The target is the antibiotic biosynthesis monooxygenase from Hyphomicrobiales.

Target sequence: MTQTPTKITAILTAHLGKAAELRTLLVGMAPLCRAEPGNLRWDVWRDRTHGERYVLDELYKDAAAVEAHRMTSHYQSYLAKIPELAERTAWILEAVEVV

Starting minibinder sequence: QLFAARNGELVTLSRAEMLALIRKFLRGLRQNLSDEEIISLPEEFYVGVFKAFLKQRGINLSPEQMERIVRLFRRAVRRFQREARARRRARQQQ

In silico complex, binder last:
Amino acid sequence: MTQTPTKITAILTAHLGKAAELRTLLVGMAPLCRAEPGNLRWDVWRDRTHGERYVLDELYKDAAAVEAHRMTSHYQSYLAKIPELAERTAWILEAVEVV
Amino acid sequence: QLFAARNGELVTLSRAEMLALIRKFLRGLRQNLSDEEIISLPEEFYVGVFKAFLKQRGINLSPEQMERIVRLFRRAVRRFQREARARRRARQQQ
């Protein structure tokens, strides 16, 4: 069976005064997400000129791995906190041209 | 003290307080999930996130109160998802 990798890109813009707490939450999430069997990448990037904006670079081996990720306790705890910390937008992406 | 939050002590909520908490929680999710995400996620997901939300605020409920607030919450989730479906239908007609 051929696996079709699924990419997620999320942009999180911290509310006023919340950037440090948001950073701490995202950094703490990374090892938990990377330990998921279907996770291939979970990296936190920050906008160099807008320090309140973070970008998540996520890659999963297939759609089932994304569903498993969403059901983990660490993802659900993160999502419970996010509305008070940030505005979040996320896209589920498929490859057009990647190496 | 039975009402002290964040010390492991039980909190007792009225029905009105339960509904206010549910509305606050779902308003936050509405601003952070797409309509497609809202529609596709099962009720078990929402219950898990809501329980995490309560824990993070130090709201410890008796088993009876937890059952009651989760019952109210599931009804609210079904309405929340109906509203997202209605918004998606409206977009598809533009």

All structures and binding effects described here were predicted by computation, and none was measured experimentally.

With F45D and Q56N, the complex was predicted to be less stable. In the binder's third helix, Phe45 had lain against target Arg70, Met71, Tyr75, Gln76 and Leu79, while Gln56 hydrogen-bonded to the backbone of target Ser77 and touched Lys81. The variant could not be placed reliably. A charge on that largely nonpolar patch may have been costly, as may the shorter amide.

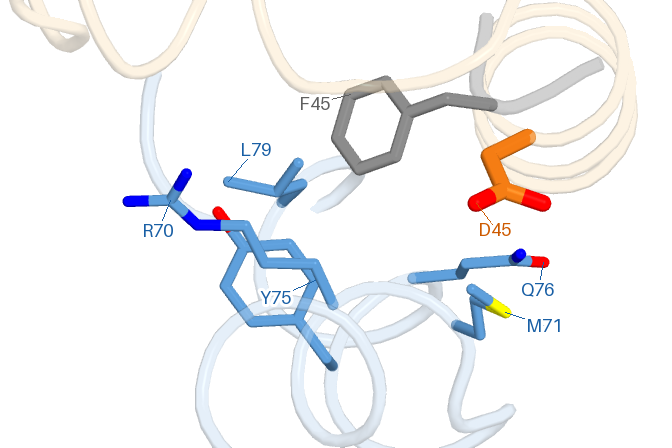
F45D beside target Arg70, Met71, Tyr75, Gln76 and Leu79, with the old side chain gray, the new one orange and target residues blue. The close-ups each come from a single predicted structure, whose polar contacts are dashed; the description keeps to bonds found in a majority of the models.

P42S with F53Y yielded a binder expected to grip less firmly than the parent sequence. Binder Pro42, in a loop, had no lasting target contact, and Phe53, in the third helix, only grazed target Ala80. Such sparse contacts did not explain the loss or the variant's uncertain placement.

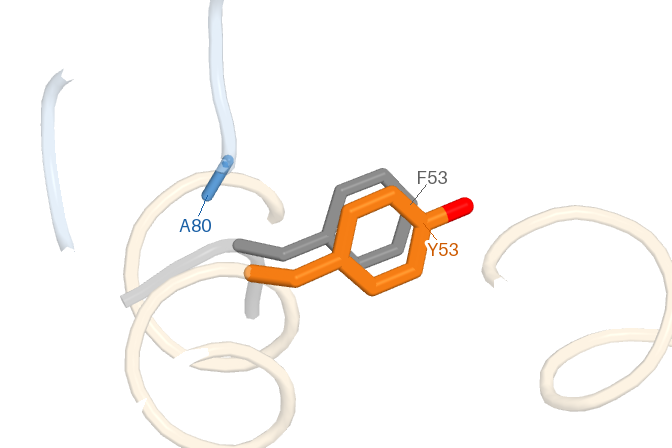
F53Y beside target Ala80.

Swapping in Q56N and R57M gave a weaker predicted binder, with no dependable docking. Binder Arg57, next to Gln56 in the third helix, had formed a salt bridge with target Glu84. Neutral methionine cannot supply that pairing, though the shortening at position 56 may also have contributed.

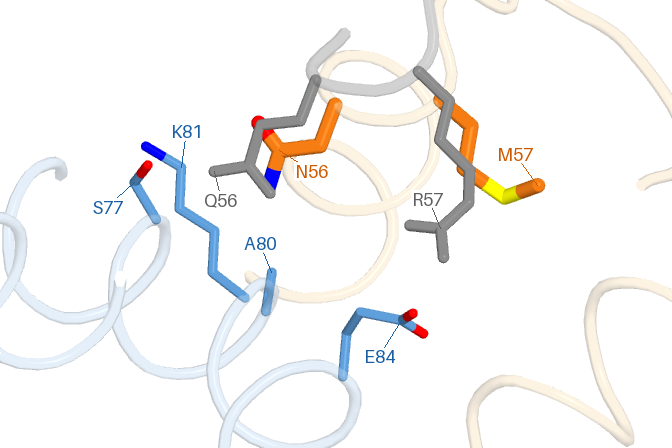
Q56N and R57M near target Ser77, Ala80, Lys81 and Glu84.

Once the binder acquired N32F, the modelled complex was far more stable, and this variant became the parent sequence. Asn32, in the binder's first helix, had contacted only target Arg88. Phenylalanine gave up the side-chain hydrogen bond to that residue's backbone but kept the one made by its own main chain, and spread across target Leu12, Leu79, Ile82 and Pro83. Covering this hydrophobic cluster probably accounted for the gain.

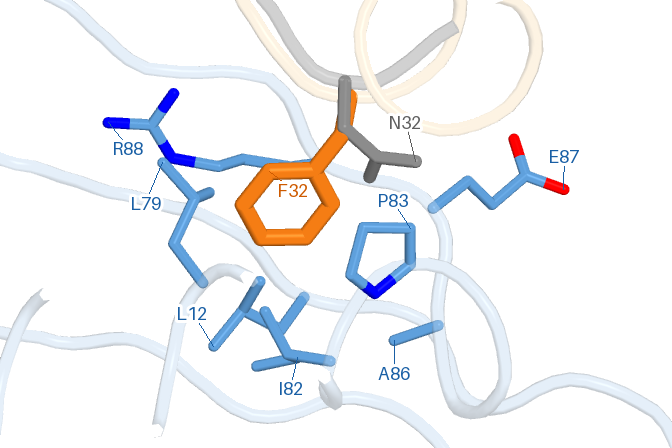
N32F among target Leu12, Leu79, Ile82, Pro83 and Arg88.

F32M with Q56N produced a far looser predicted grip. Binder Met32 retained most of the ring's contacts but missed target Leu12. Binder Asn56 touched target Lys81 without bonding to Ser77, and the salt bridge from binder Glu37 to target Arg88 disappeared. Any of these losses could have mattered.

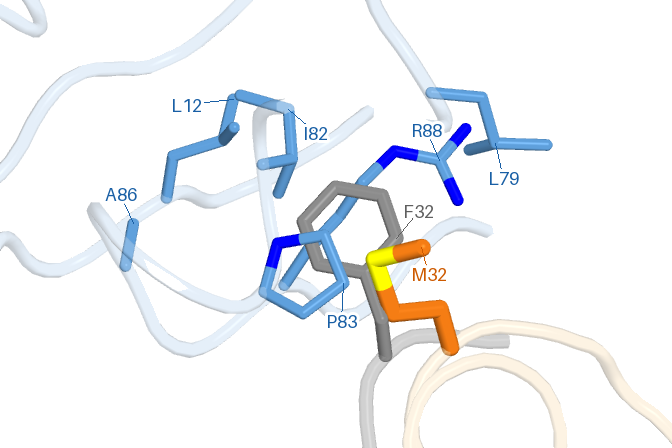
F32M among target Leu12, Leu79, Ile82, Pro83 and Arg88.

Introducing L33F and F45Y left a much weaker binder in the prediction. Binder Leu33, in the loop after the first helix, had only brushed target Leu79 and Arg88, whereas Phe45 was in close contact with the target. No trustworthy arrangement emerged. Both mutations added bulk, so crowding at either site was plausible.

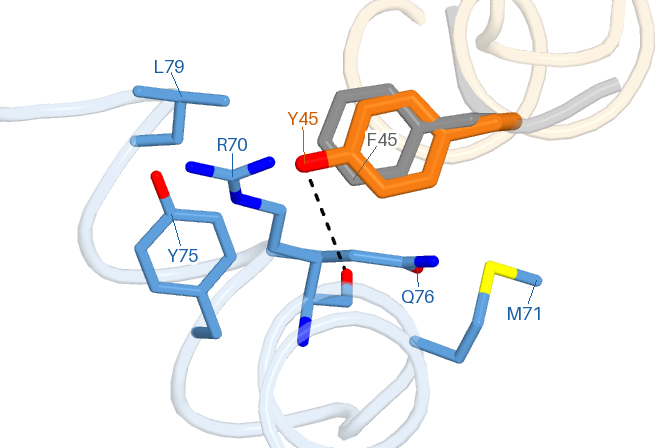
F45Y beside target Arg70, Met71, Tyr75, Gln76 and Leu79.

With F32N and F45Q, computed stability fell sharply. Binder Asn32 again contacted only target Arg88, while Gln45 touched target Met71 and hydrogen-bonded to Gln76, leaving Tyr75 and Leu79. Binder Ser40 gained a hydrogen bond to target Arg70, but the added polar interactions apparently could not replace the lost hydrophobic burial.

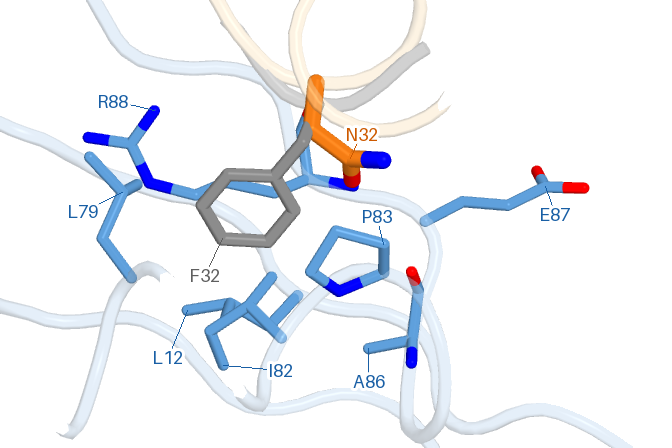
F32N among target Leu12, Leu79, Ile82, Pro83 and Arg88.

L33F with F45W yielded a binder predicted to hold far less firmly, and its position on the target was unresolved. Tryptophan may have been too large for the space Phe45 occupied beside target Tyr75 and Leu79. However, L33F had also accompanied the tyrosine and could have caused both declines.

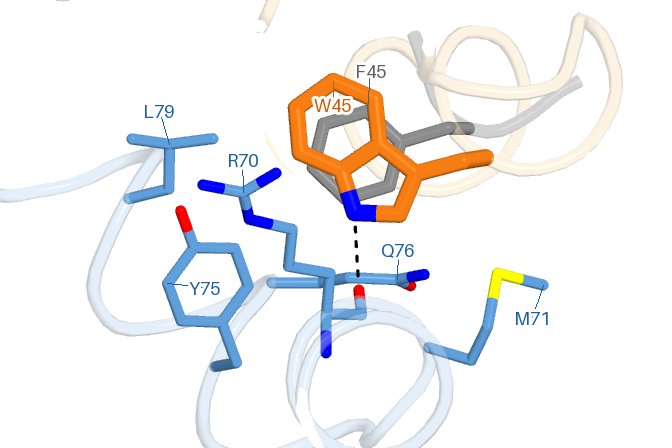
F45W beside target Arg70, Met71, Tyr75, Gln76 and Leu79.

Swapping in E37R made for a far weaker predicted binder. Glu37, in the binder's second helix, had been paired with target Arg88. Reversing the charge removed that partner and presumably added repulsion near target Arg88 and Arg70, and no convincing binding mode was found.

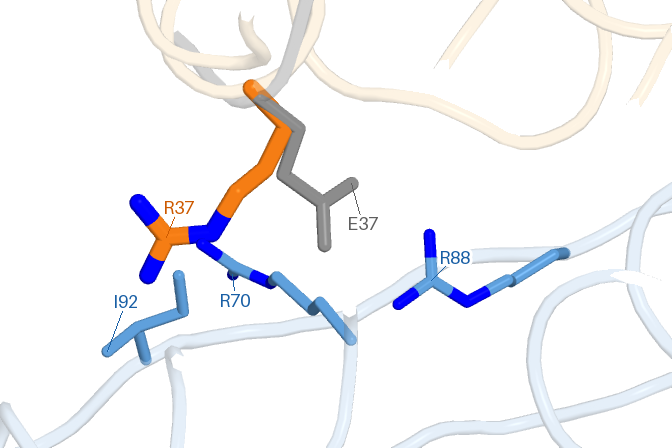
E37R, overlaid on the parent sequence's pose, near target Arg70, Arg88 and Ile92.

When the binder carried E37Y, the complex was expected to be much less stable, and its geometry was uncertain. Tyrosine can stack against arginine but cannot reproduce the salt bridge to target Arg88. Since this side chain was neutral, repulsion alone seemed insufficient to explain the position's sensitivity.

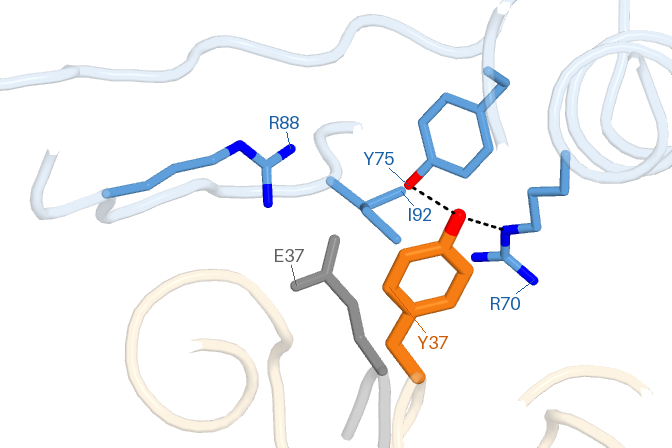
E37Y near target Arg70, Tyr75, Arg88 and Ile92.

E37P gave a binder with a far weaker modelled hold. Proline rested against target Arg70 but offered Arg88 no charge. It may also have disturbed the second helix, although the missing carboxylate was the feature common to all three substitutions here.

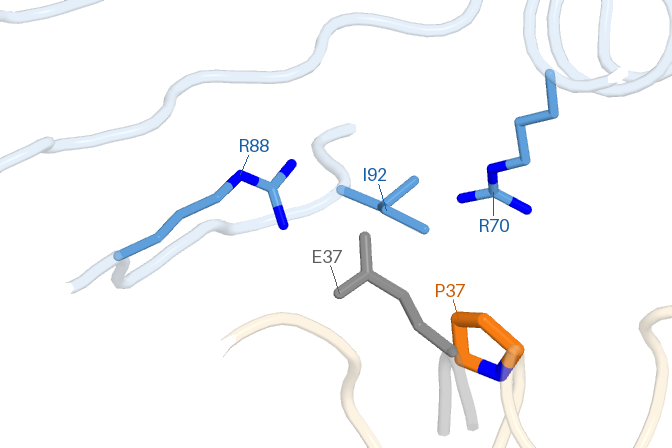
E37P near target Arg70, Arg88 and Ile92.

Introducing V49W left the binder much weaker by prediction, without a credible bound position. Val49, in the binder's third helix, had nestled against target Gln76, Leu79 and Ala80. That close fit against a target helix probably left no room for an indole ring.

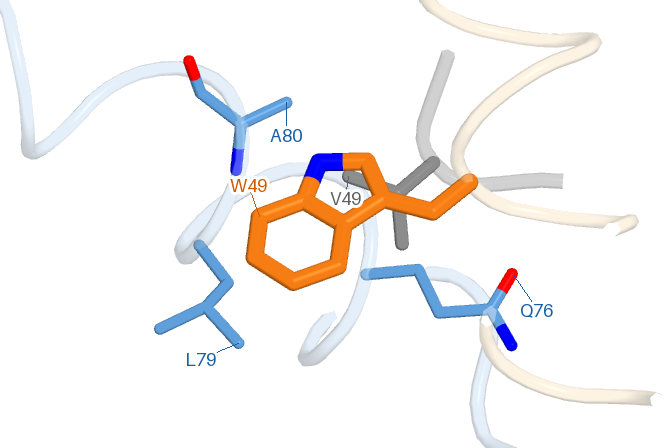
V49W beside target Gln76, Leu79 and Ala80.

With E37D and Q56N, the predicted complex was far less stable and could not be modelled with confidence. Each mutation preserved the functional group but shortened its reach, toward target Arg88 and Ser77 respectively. Length may therefore have mattered, but this pair could not show at which site.

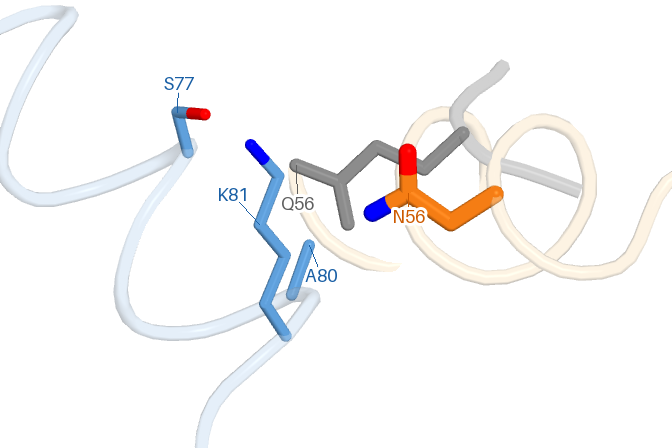
Q56N near target Ser77, Ala80 and Lys81.

F45L yielded a binder expected to grip more firmly, and it was carried forward. Phe45 had met target Arg70, Tyr75, Gln76 and Leu79, whereas leucine settled against Arg70, Met71 and Tyr75. The patch apparently did not require a ring, and a smaller hydrophobic side chain may have fitted more comfortably.

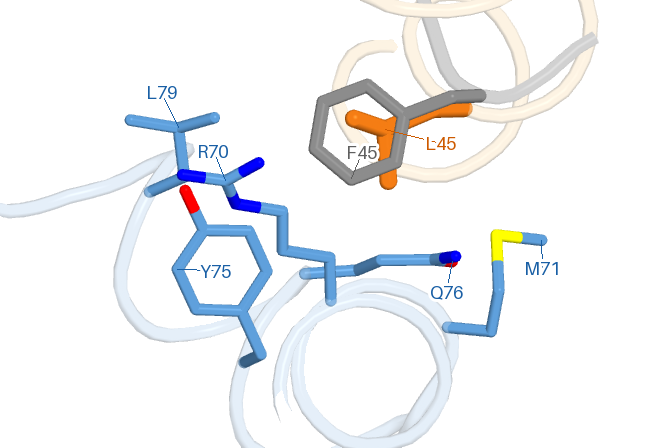
F45L beside target Arg70, Met71, Tyr75, Gln76 and Leu79.

Swapping in F32V and L45E gave a weaker predicted binder. Binder Val32 still reached target Ile82, Pro83 and Arg88 but lost Leu12, Leu79 and Ala86. Binder Glu45 touched target Met71 and hydrogen-bonded to Gln76, and binder Ser40 again bonded to target Arg70. Reduced nonpolar coverage at either mutated site probably outweighed these additions.

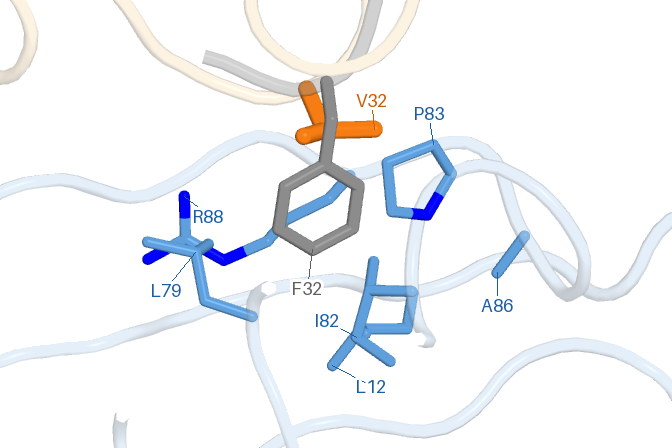
F32V among target Leu12, Leu79, Ile82, Pro83, Ala86 and Arg88.

Once the binder acquired S34I and L41M, the computed complex was more stable, and both loop mutations joined the parent sequence. Ser34 had made no persistent contact, but isoleucine reached Ile92 on a target strand. Leu41 had just skimmed target Arg70, while methionine lay against both Arg70 and Tyr75. Binder Phe32 also regained its main-chain hydrogen bond to target Arg88. Broader hydrophobic contact was a likely cause, though neither mutation was tested alone.

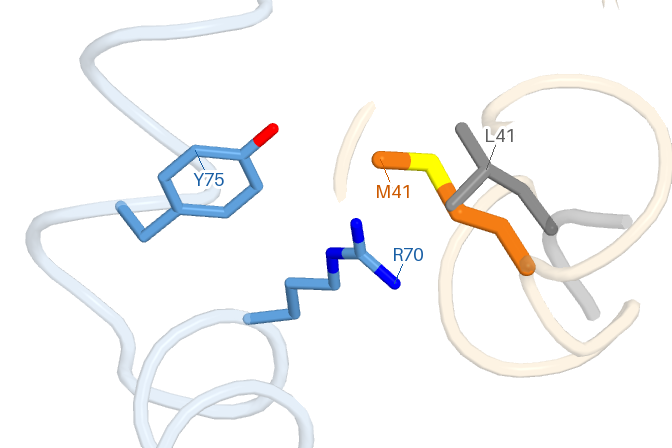
L41M beside target Arg70 and Tyr75.

F32E with I34V produced a binder predicted to grip far less firmly. Binder Glu32 hydrogen-bonded to the backbone of target Arg88 but left Leu12 and Leu79, and Val34 lost target Ile92, scarcely reaching Ala90. Binder Met41 also slipped off target Tyr75. New contacts from binder Leu33, Leu45 and Gln56 apparently did not compensate.

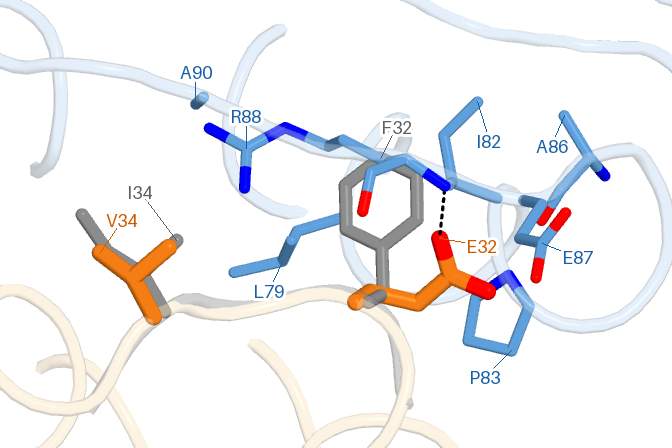
F32E and I34V near target Leu79, Ile82, Pro83, Arg88 and Ala90.

Introducing L45V left an about equally good binder in the prediction, and leucine was retained. Valine kept contact with target Arg70 and exchanged Met71 for Gln76, while binder Met41 shifted from target Arg70 to Leu79. This rearrangement suggested that the site could accommodate either aliphatic side chain.

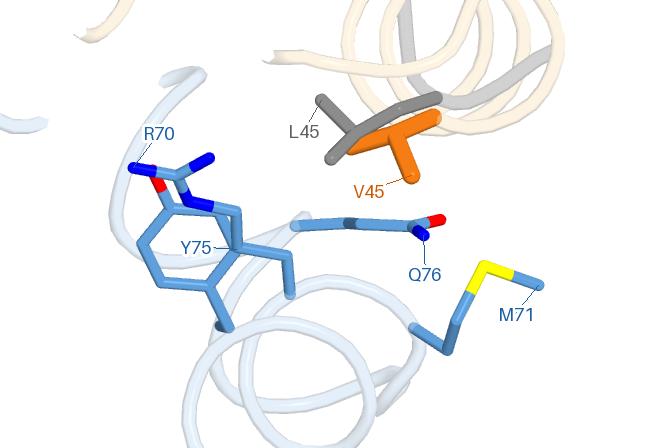
L45V beside target Arg70, Met71, Tyr75 and Gln76.

The best design combined N32F, S34I, L41M and F45L. It was predicted to bind far better than the starting sequence, with a confidently modelled interface.

Final sequence: QLFAARNGELVTLSRAEMLALIRKFLRGLRQFLIDEEIISMPEELYVGVFKAFLKQRGINLSPEQMERIVRLFRRAVRRFQREARARRRARQQQ

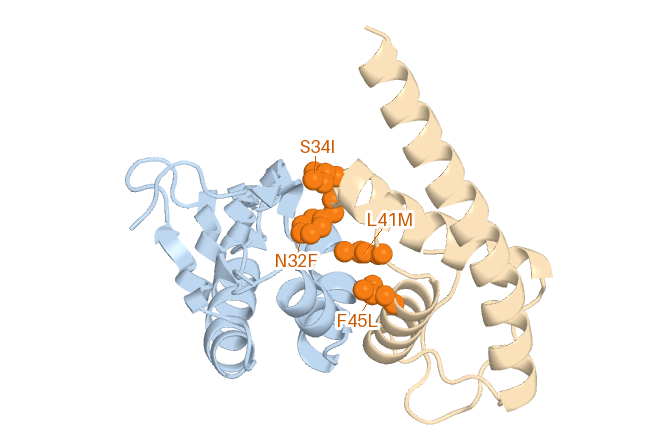
The final complex, with the target pale blue, the binder pale orange and side chains differing from the start as orange spheres.

Against this target, the predictions favored well-fitted hydrophobic side chains supported by salt bridges. The clearest gain came from phenylalanine at binder position 32, covering target Leu12, Leu79, Ile82 and Pro83 beside Arg88. They also favored leucine or valine at binder position 45 near target Arg70, and a compact valine at 49 against target Gln76, Leu79 and Ala80. Binder Ile34 and Met41, as a pair, extended coverage to target Ile92 and Tyr75, while binder Leu29 rested on target Leu79.

Among polar contacts, the predictions most clearly favored keeping binder Glu37 opposite target Arg88. Binder Gln56 against the target's Ser77 backbone and binder Arg57 against target Glu84 also looked worth preserving, although neither was changed alone. The modelled results argued against removing the acid at 37 or placing tryptophan at 49. With less certainty, because those mutations came in pairs, they also disfavored smaller or polar residues at 32, polar or larger aromatic residues at 45, and phenylalanine at 33.